Biochemist: The starting design is a nanobody against PmgA, with residues numbered sequentially along each chain.

Target: MANNNEIDPLLTLELSGVKTYESQEEAWGARLYEWLNTYQGEVYGDPSWGNVLPQFKHEPTNLSHVQIAVEAMLLQKLTVDLSDIPISGLSVAEGDAFDKLKISIRIRDITITQDVVL

Nanobody: QVQLVESGGGLVQPGGSLRLSCAASGFSLSSSNVRLLGWFRQAPGQGLEAVAAIRGSGGSTYYADSVKGRFTISRDNSKNTLYLQMNSLRAEDTAVYYCAALGRPSDGDNDFKLYWGQGTLVTVSS

Here is the predicted structure of the unmutated complex.
């Protein structure tokens, strides 16, 4: 191991004020992270861009049909909003609470995992 | 090597039916390593739309509102093939249909990988 600075590269993205990435995969990961934290309608000038996870508000996250619907909608929206990112994997599982989802998205060799409150 | 190959597309009149097939190789659709199998479509000039999906375990299904009651997703594990039965076809169903799978290549892999087919064209026109 080189050093203790091998934490999630997304944590360093916004602190420097100048985005620096070791690879295209890390740059794609940063864009995906922004997308997961931006709801559709929140971007001035591009209101169609952003995730639609609020559509699943109040749905129990442990139910299989909720998880499959979220996975289908994520694949649909990611291919539209982030069409240049080669998404290579996806999983949606229940989080630590009934209103949380654990979303994992793989881009080649990098996996971004985020808990999302619905 | 994992491969998905769609077939069964073609020209059909409104109100007609088609059955799409997606033959999988390189992994078993019946494996506990399969999380999700699905059909997606892209109409000319439009973005990708999720059509139907089936969970690897438990058999839960998803259908887009635009196809509920008309389309049925199914699989035949003995043929390692996913199907989409499309009934009461409409002009707006015209699209290239893609098969997708989320599957784990081996038991030691914690992440599910996404695989796509090459697509099959369905044209609904009188």
């Amino acid at each position: 191991m080189a050093n203790n600075n091998e934490i999630d590269p997304l944590l360093t993205l916004e602190l420097s004020g100048v985005k620096t990435y070791e690879s295209q995969e890390e740059a794609w990961g940063a864009r995906l992270y922004e997308w997961l934290n931006t709801y559709q309608g929140e971007v001035y000038g591009d209101p169609s861009w952003g995730n639609v996870l609020p559509q699943f508000k109040h749905e129990p996250t442990n139910l299989s049909h909720v998880q499959i619907a979220v996975e289908a909608m994520l694949l649909q929206k990611l291919t539209v909003d982030l069409s240049d990112i080669p998404i290579s994997g996806l999983s949606v599982a229940e989080g630590d609470a009934f209103d949380k989802l654990k979303i994992s998205i793989r881009i080649r060799d990098i996996t971004i995992t985020q808990d999302v409150v619905l | 090597q994992v491969q998905l190959v769609e077939s069964g597309g073609g020209l059909v009149q409104p109100g007609g039916s088609l059955r799409l097939s997606c033959a999988a190789s390189g992994f078993s659709l019946s494996s506990s390593n399969v999380r999700l199998l699905g059909w997606f479509r892209q109409a000319p000039g439009q973005g990708l739309e999720a059509v139907a999906a089936i969970r690897g375990s438990g058999g839960s299904t998803y259908y887009a509102d635009s196809v509920k009651g008309r389309f049925t997703i199914s699989r035949d594990n003995s043929k390692n093939t996913l199907y989409l039965q499309m009934n009461s076809l409409r002009a707006e169903d015209t699209a290239v249909y893609y098969c997708a799978a989320l599957g784990r290549p081996s038991d030691g892999d914690n992440d599910f990988k996404l695989y796509w087919g090459q697509g099959t064209l369905v044209t609904v026109s009188s």

How does it sit?

Structural biologist: All the structures and binding outcomes here are computed predictions, not measurements. The binder's CDR2 and framework lie along the target helix from Ser64 to Val80, where Glu71 forms salt bridges with binder Arg35 and Arg55. CDR3 meets a neighbouring strand, with binder Leu114 hydrogen-bonded backbone to backbone with target Ser88.

Biochemist: Does p.Arg35Asn, in CDR1, gain or lose affinity?

Structural biologist: It gains predicted affinity and becomes the current lead. Arginine touches target Glu71, Ser91 and Val92, whereas asparagine only grazes Glu71, and binder Phe112 now meets Ser91. The contacts don't readily explain why giving up a salt bridge helps.

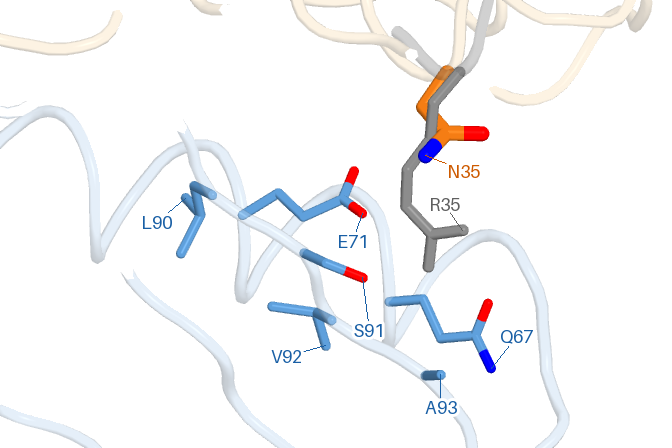
The p.Arg35Asn edit near target Glu71, Ser91 and Val92, with the old side chain gray, the new orange and target residues blue. The close-ups each come from a single predicted structure, whose polar contacts are dashed; the text follows the consensus of the predictions, so the two can differ.

Biochemist: How is binding affected by p.Leu36Val with p.Ile54Trp?

Structural biologist: Very negatively, in the prediction. Binder Leu36 rests against target Ile68 and Glu71, while Ile54 skims Ile68. The variant has no reliable placement, so either side chain could be responsible.

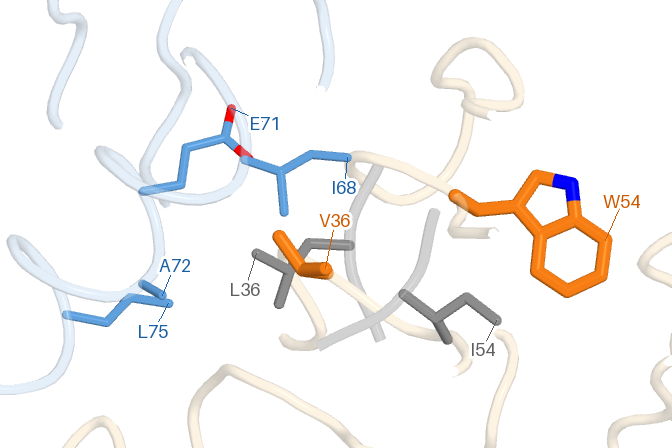
The p.Leu36Val and p.Ile54Trp edits near target Ile68 and Glu71.

Biochemist: Is p.Leu102Tyr with p.Asp107Pro, both in CDR3, worth pursuing?

Structural biologist: No, it is predicted to bind far worse, with no convincing arrangement. Binder Leu102 touches target Glu71 and Leu90, and Asp107 has no steady partner. Tyrosine may be too bulky, or proline may distort the loop.

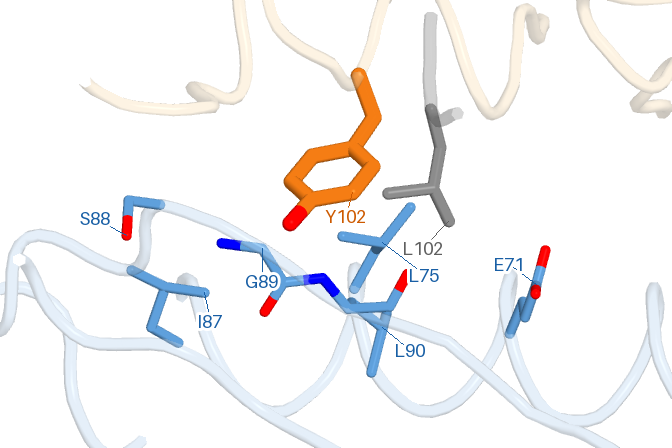
The p.Leu102Tyr edit near target Glu71 and Leu90.

Biochemist: Is p.Asn35Tyr an upgrade?

Structural biologist: More of a predicted sidegrade, so asparagine stays. Tyrosine hydrogen-bonds to target Glu71 and the Val92 backbone and touches Ser91. But binder Leu36 leaves Glu71 and Phe112 leaves Ser91, so gains and losses may cancel.

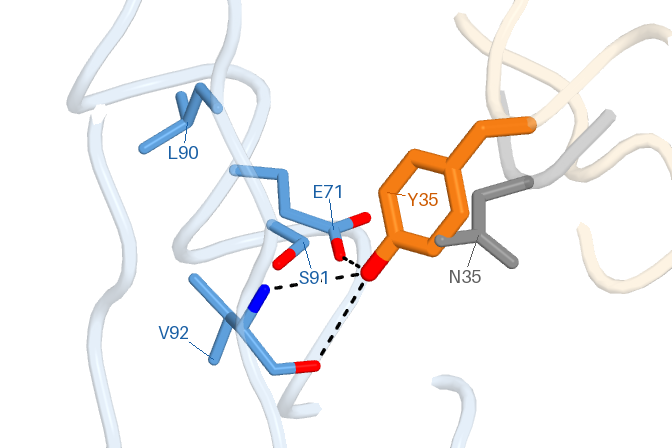
The p.Asn35Tyr edit near target Glu71, Ser91 and Val92.

Biochemist: Does the variant with p.Ala53Leu and p.Leu114Phe hold on more tightly?

Structural biologist: Seemingly not; its modelled grip loosens greatly, and its position is uncertain. Binder Ala53 sits against target Ile68, and Leu114 against Leu75. Both edits add bulk, which suggests crowding at one or both sites.

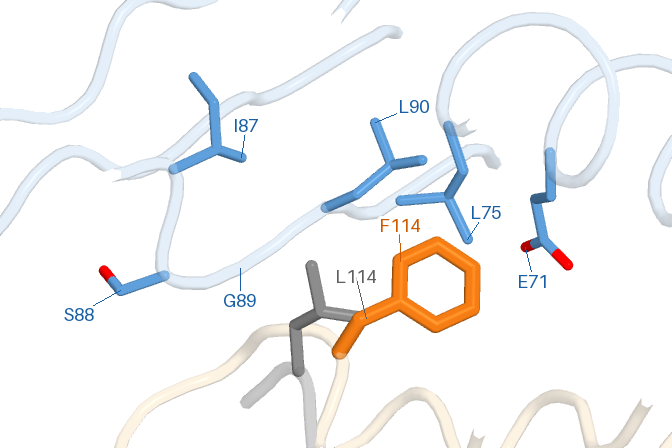
The p.Leu114Phe edit, laid onto the earlier pose, near target Leu75 and Ser88.

Biochemist: Does p.Asp111Glu with p.Leu114Trp gain or lose affinity against the current lead?

Structural biologist: It loses a great deal of predicted affinity and cannot be placed reliably. Binder Asp111 hardly reaches target Arg106, while Leu114 holds the backbone link to Ser88. I suspect the large ring at 114, though neither edit is isolated.

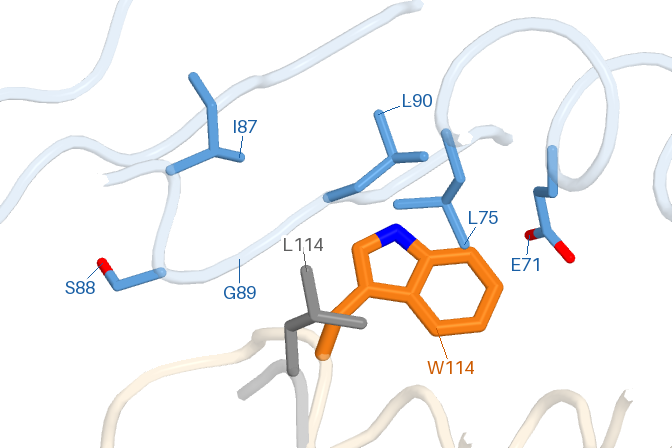
The p.Leu114Trp edit, laid onto the earlier pose, near target Leu75 and Ser88.

Biochemist: How is binding affected by p.Gly58Asp with p.Lys113Phe?

Structural biologist: Positively, by prediction, and both join the current lead. Binder Asp58 hydrogen-bonds to target Ser64, where glycine has no steady contact. Phe113 only brushes target Ser88 and Gly89, but replacing lysine removes a positive charge beside target Arg106, which binder Phe112 now contacts. The new bond, reduced repulsion or both could help.

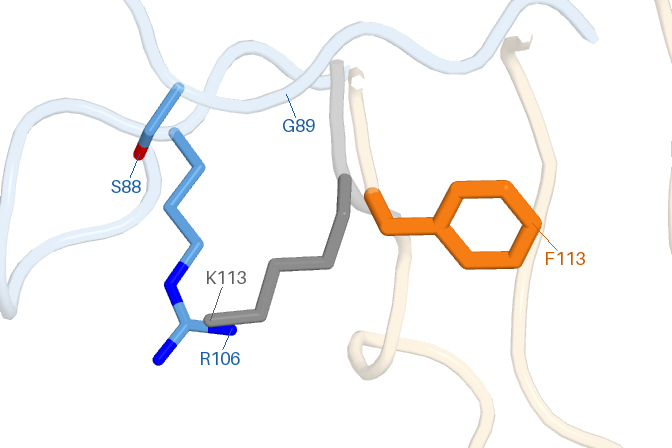
The p.Lys113Phe edit near target Ser88, Gly89 and Arg106.

Biochemist: Is p.Asn35Tyr with p.Ala53Leu worth pursuing?

Structural biologist: No, its computed binding is far worse. Binder Tyr35 turns glancing contacts into packing against target Glu71 and Ser91, and Leu53 reaches target Ala72 as well as Ile68. Since tyrosine alone is neutral in the earlier lead, leucine is the likelier cause.

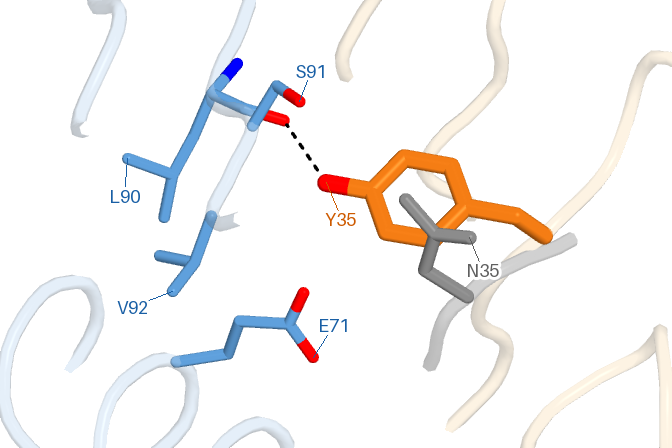
The p.Asn35Tyr edit near target Glu71, Leu90 and Ser91.

Biochemist: Is p.Leu36Asn with p.Phe112Tyr an upgrade?

Structural biologist: No, a modelled sidegrade, and neither is kept. Binder Asn36 still meets target Ile68 but trades packing against Glu71 and Ala72 for a hydrogen bond to Glu71. Tyr112 stays on the target's strands, gaining Thr111 while losing Leu90, Ile105 and Arg106. These exchanges apparently balance.

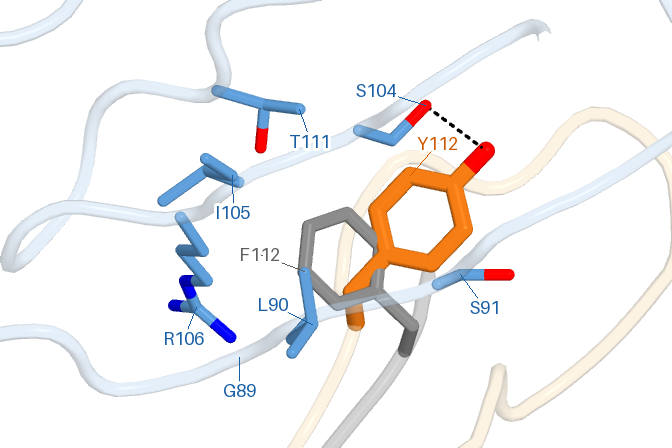
The p.Phe112Tyr edit near target Gly89, Ser91, Ser104 and Thr111.

Biochemist: Does p.Ser60Thr with p.Leu114Val tighten the hold?

Structural biologist: Seemingly not; the predicted grip stays similar, and the current lead stands. Binder Thr60 keeps serine's packing but loses its hydrogen bond to target Ser64. Val114 preserves the contact with target Leu75 and the Ser88 backbone bond, so a smaller aliphatic residue seems tolerated.

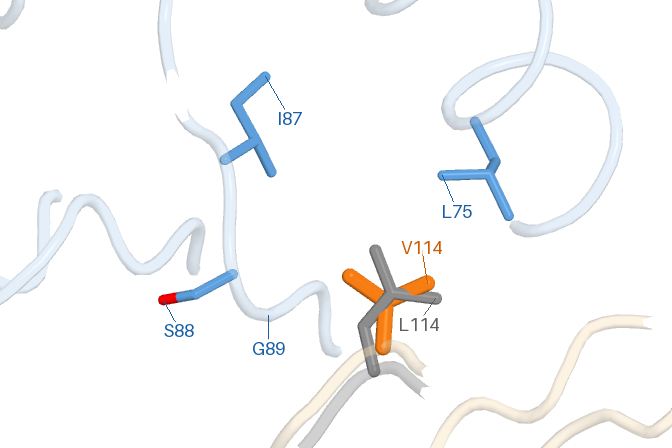
The p.Leu114Val edit near target Leu75, Ser88 and Gly89.

Biochemist: Does p.Arg55Gln with p.Tyr62Arg, both in CDR2, gain or lose affinity?

Structural biologist: Predicted affinity drops sharply, and no dependable pose emerges. Glutamine cannot reproduce binder Arg55's salt bridge to target Glu71, and Arg62 brings charge to where tyrosine covers nonpolar target Ala69, Ala72 and Met73. Either could be costly.

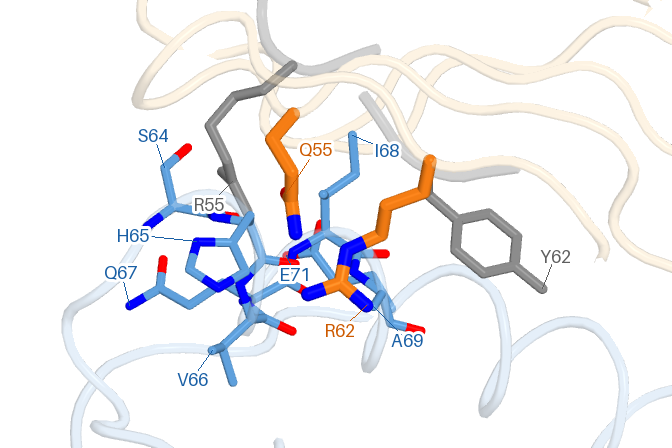
The p.Arg55Gln and p.Tyr62Arg edits, laid onto the earlier pose, near target Ile68, Ala69 and Glu71.

Biochemist: How is binding affected by p.Ile54Val with p.Thr61Ile?

Structural biologist: It isn't, really, in the prediction, so neither carries forward. Binder position 54 skims target Ile68 either way, and position 61 loses its faint touch there. Both look peripheral to the interface.

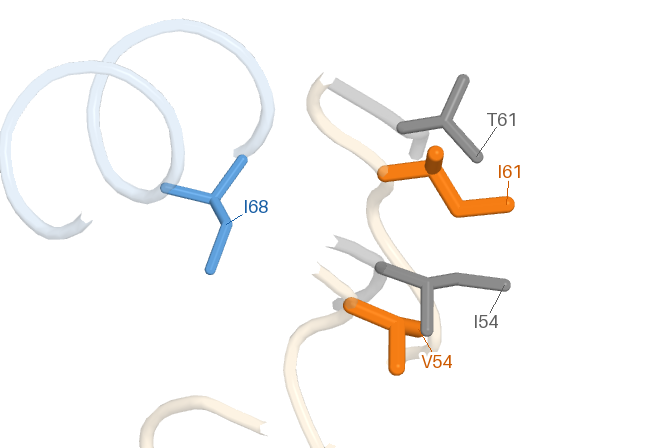
The p.Ile54Val and p.Thr61Ile edits near target Ile68.

Biochemist: Is p.Tyr62Ser with p.Leu102Asn worth pursuing?

Structural biologist: Yes, it is expected to bind better and becomes the current lead. Binder Ser62 keeps only target Ala69 of tyrosine's partners. Asn102 gives up leucine's contact with target Glu71, but its amide hydrogen-bonds to the Leu90 backbone. Binder Arg104 also bonds to target Ser104, and binder Asp107 forms a salt bridge with target Lys102. CDR3 may be better seated, though the credit can't be divided.

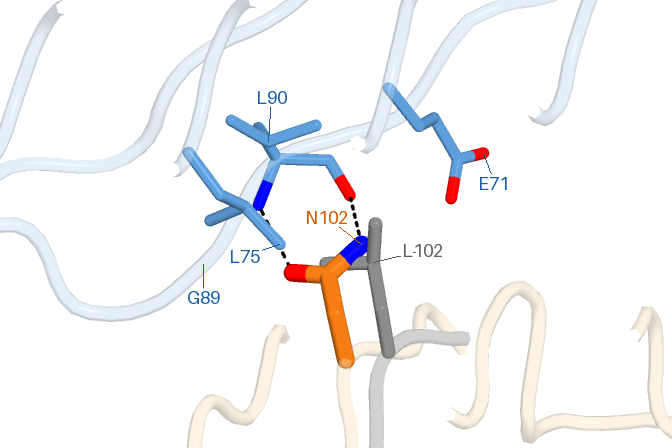
The p.Leu102Asn edit near target Glu71 and Leu90.

Biochemist: Is p.Ala53Leu alone an upgrade?

Structural biologist: No, a large predicted downgrade. Alanine just grazes target Ile68 and Ala72, while leucine presses against Ala72. Binder Ala50 loses Ala72 and its hydrogen bond to target Gln76, and binder Leu36 loses Glu71. Leucine probably wedges the surfaces apart, consistent with both earlier variants containing it.

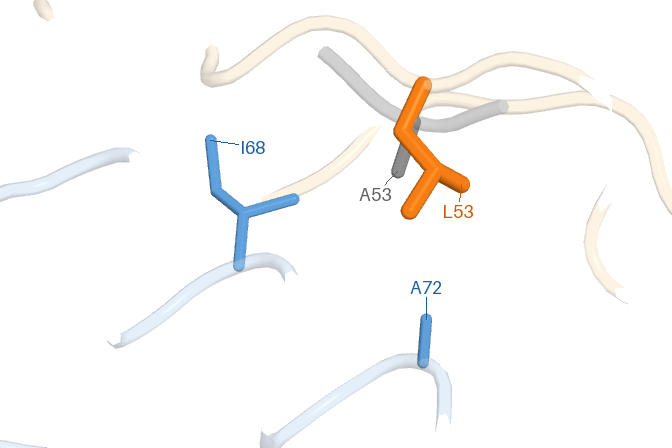
The p.Ala53Leu edit near target Ile68 and Ala72.

Biochemist: Does the variant with p.Leu36Ile and p.Ala53Gly hold on more tightly?

Structural biologist: Seemingly not; its computed grip is much looser, with no trustworthy placement. Isoleucine branches near the backbone, like the valine tried earlier, and may fit poorly where binder Leu36 meets target Glu71 and Ala72. Alternatively, glycine in place of the lightly touching alanine may loosen CDR2.

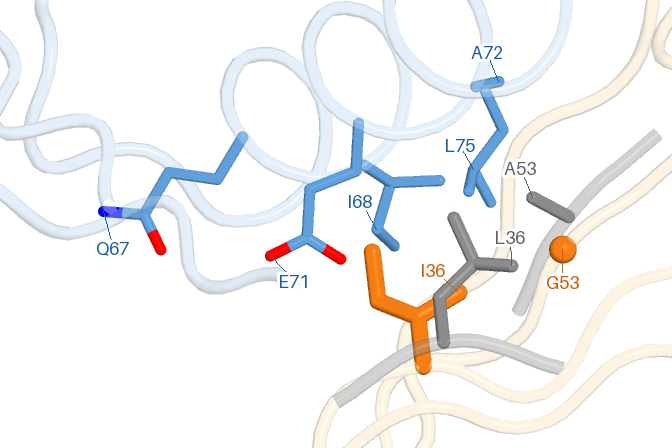
The p.Leu36Ile and p.Ala53Gly edits near target Ile68, Glu71 and Ala72.

Biochemist: Does p.Asn102Tyr with p.Phe113Thr gain or lose affinity?

Structural biologist: It loses heavily in the prediction, and its pose is unresolved. Binder Asn102 bonds to the backbone of target Leu90, whereas Phe113 makes little contact. Both variants with Tyr102 fare badly, suggesting limited room, but each carries another edit.

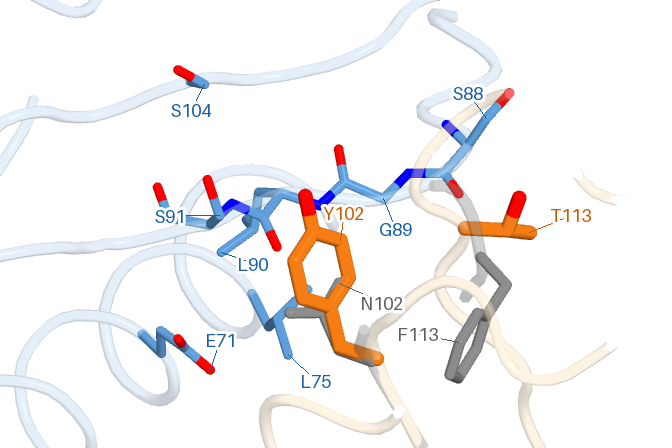
The p.Asn102Tyr and p.Phe113Thr edits, laid onto the earlier pose, near target Ser88, Gly89 and Leu90.

Biochemist: Which design is best overall?

Structural biologist: The one carrying p.Arg35Asn, p.Gly58Asp, p.Tyr62Ser, p.Leu102Asn and p.Lys113Phe. It is predicted to bind far better than the start, with a confidently modelled interface.

Its sequence: QVQLVESGGGLVQPGGSLRLSCAASGFSLSSSNVNLLGWFRQAPGQGLEAVAAIRGSDGSTSYADSVKGRFTISRDNSKNTLYLQMNSLRAEDTAVYYCAANGRPSDGDNDFFLYWGQGTLVTVSS

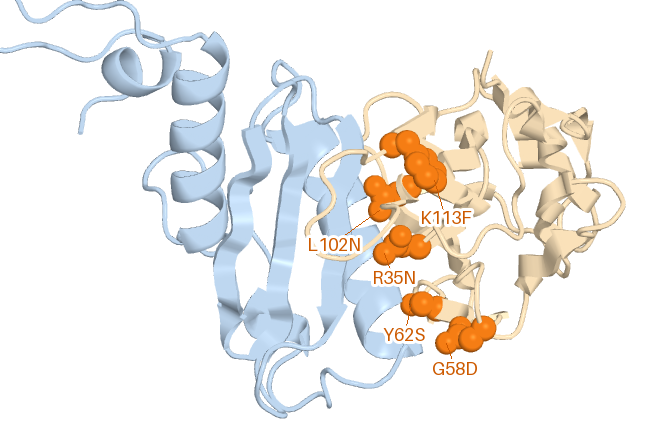
The whole final complex, target pale blue and binder pale orange, with side chains that differ from the start as orange spheres.

Biochemist: So what does PmgA want from a binder?

Structural biologist: The predictions favor covering its helix and strands together. On the helix, nonpolar binder Leu36, Phe40, Leu48 and Ala50 cover the stretch from target Glu71 to Thr79. Positively charged binder Arg55 pairs with Glu71, and Asp58 accepts a hydrogen bond from target Ser64.

On the strands, they favor a compact polar residue at binder 102 to reach the target's Leu90 backbone, an aromatic at 112, and leucine or valine at 114 beside target Leu75 and Ser88. Binder Arg104, Asp107 and Asn110 add polar contacts.

The clearest things to avoid in the binder are leucine at 53, where alanine fits, and arginine at 35. Large rings at 102 or 114, valine or isoleucine at 36, lysine at 113 and losing Arg55 also look unfavorable, though that evidence comes only from paired edits.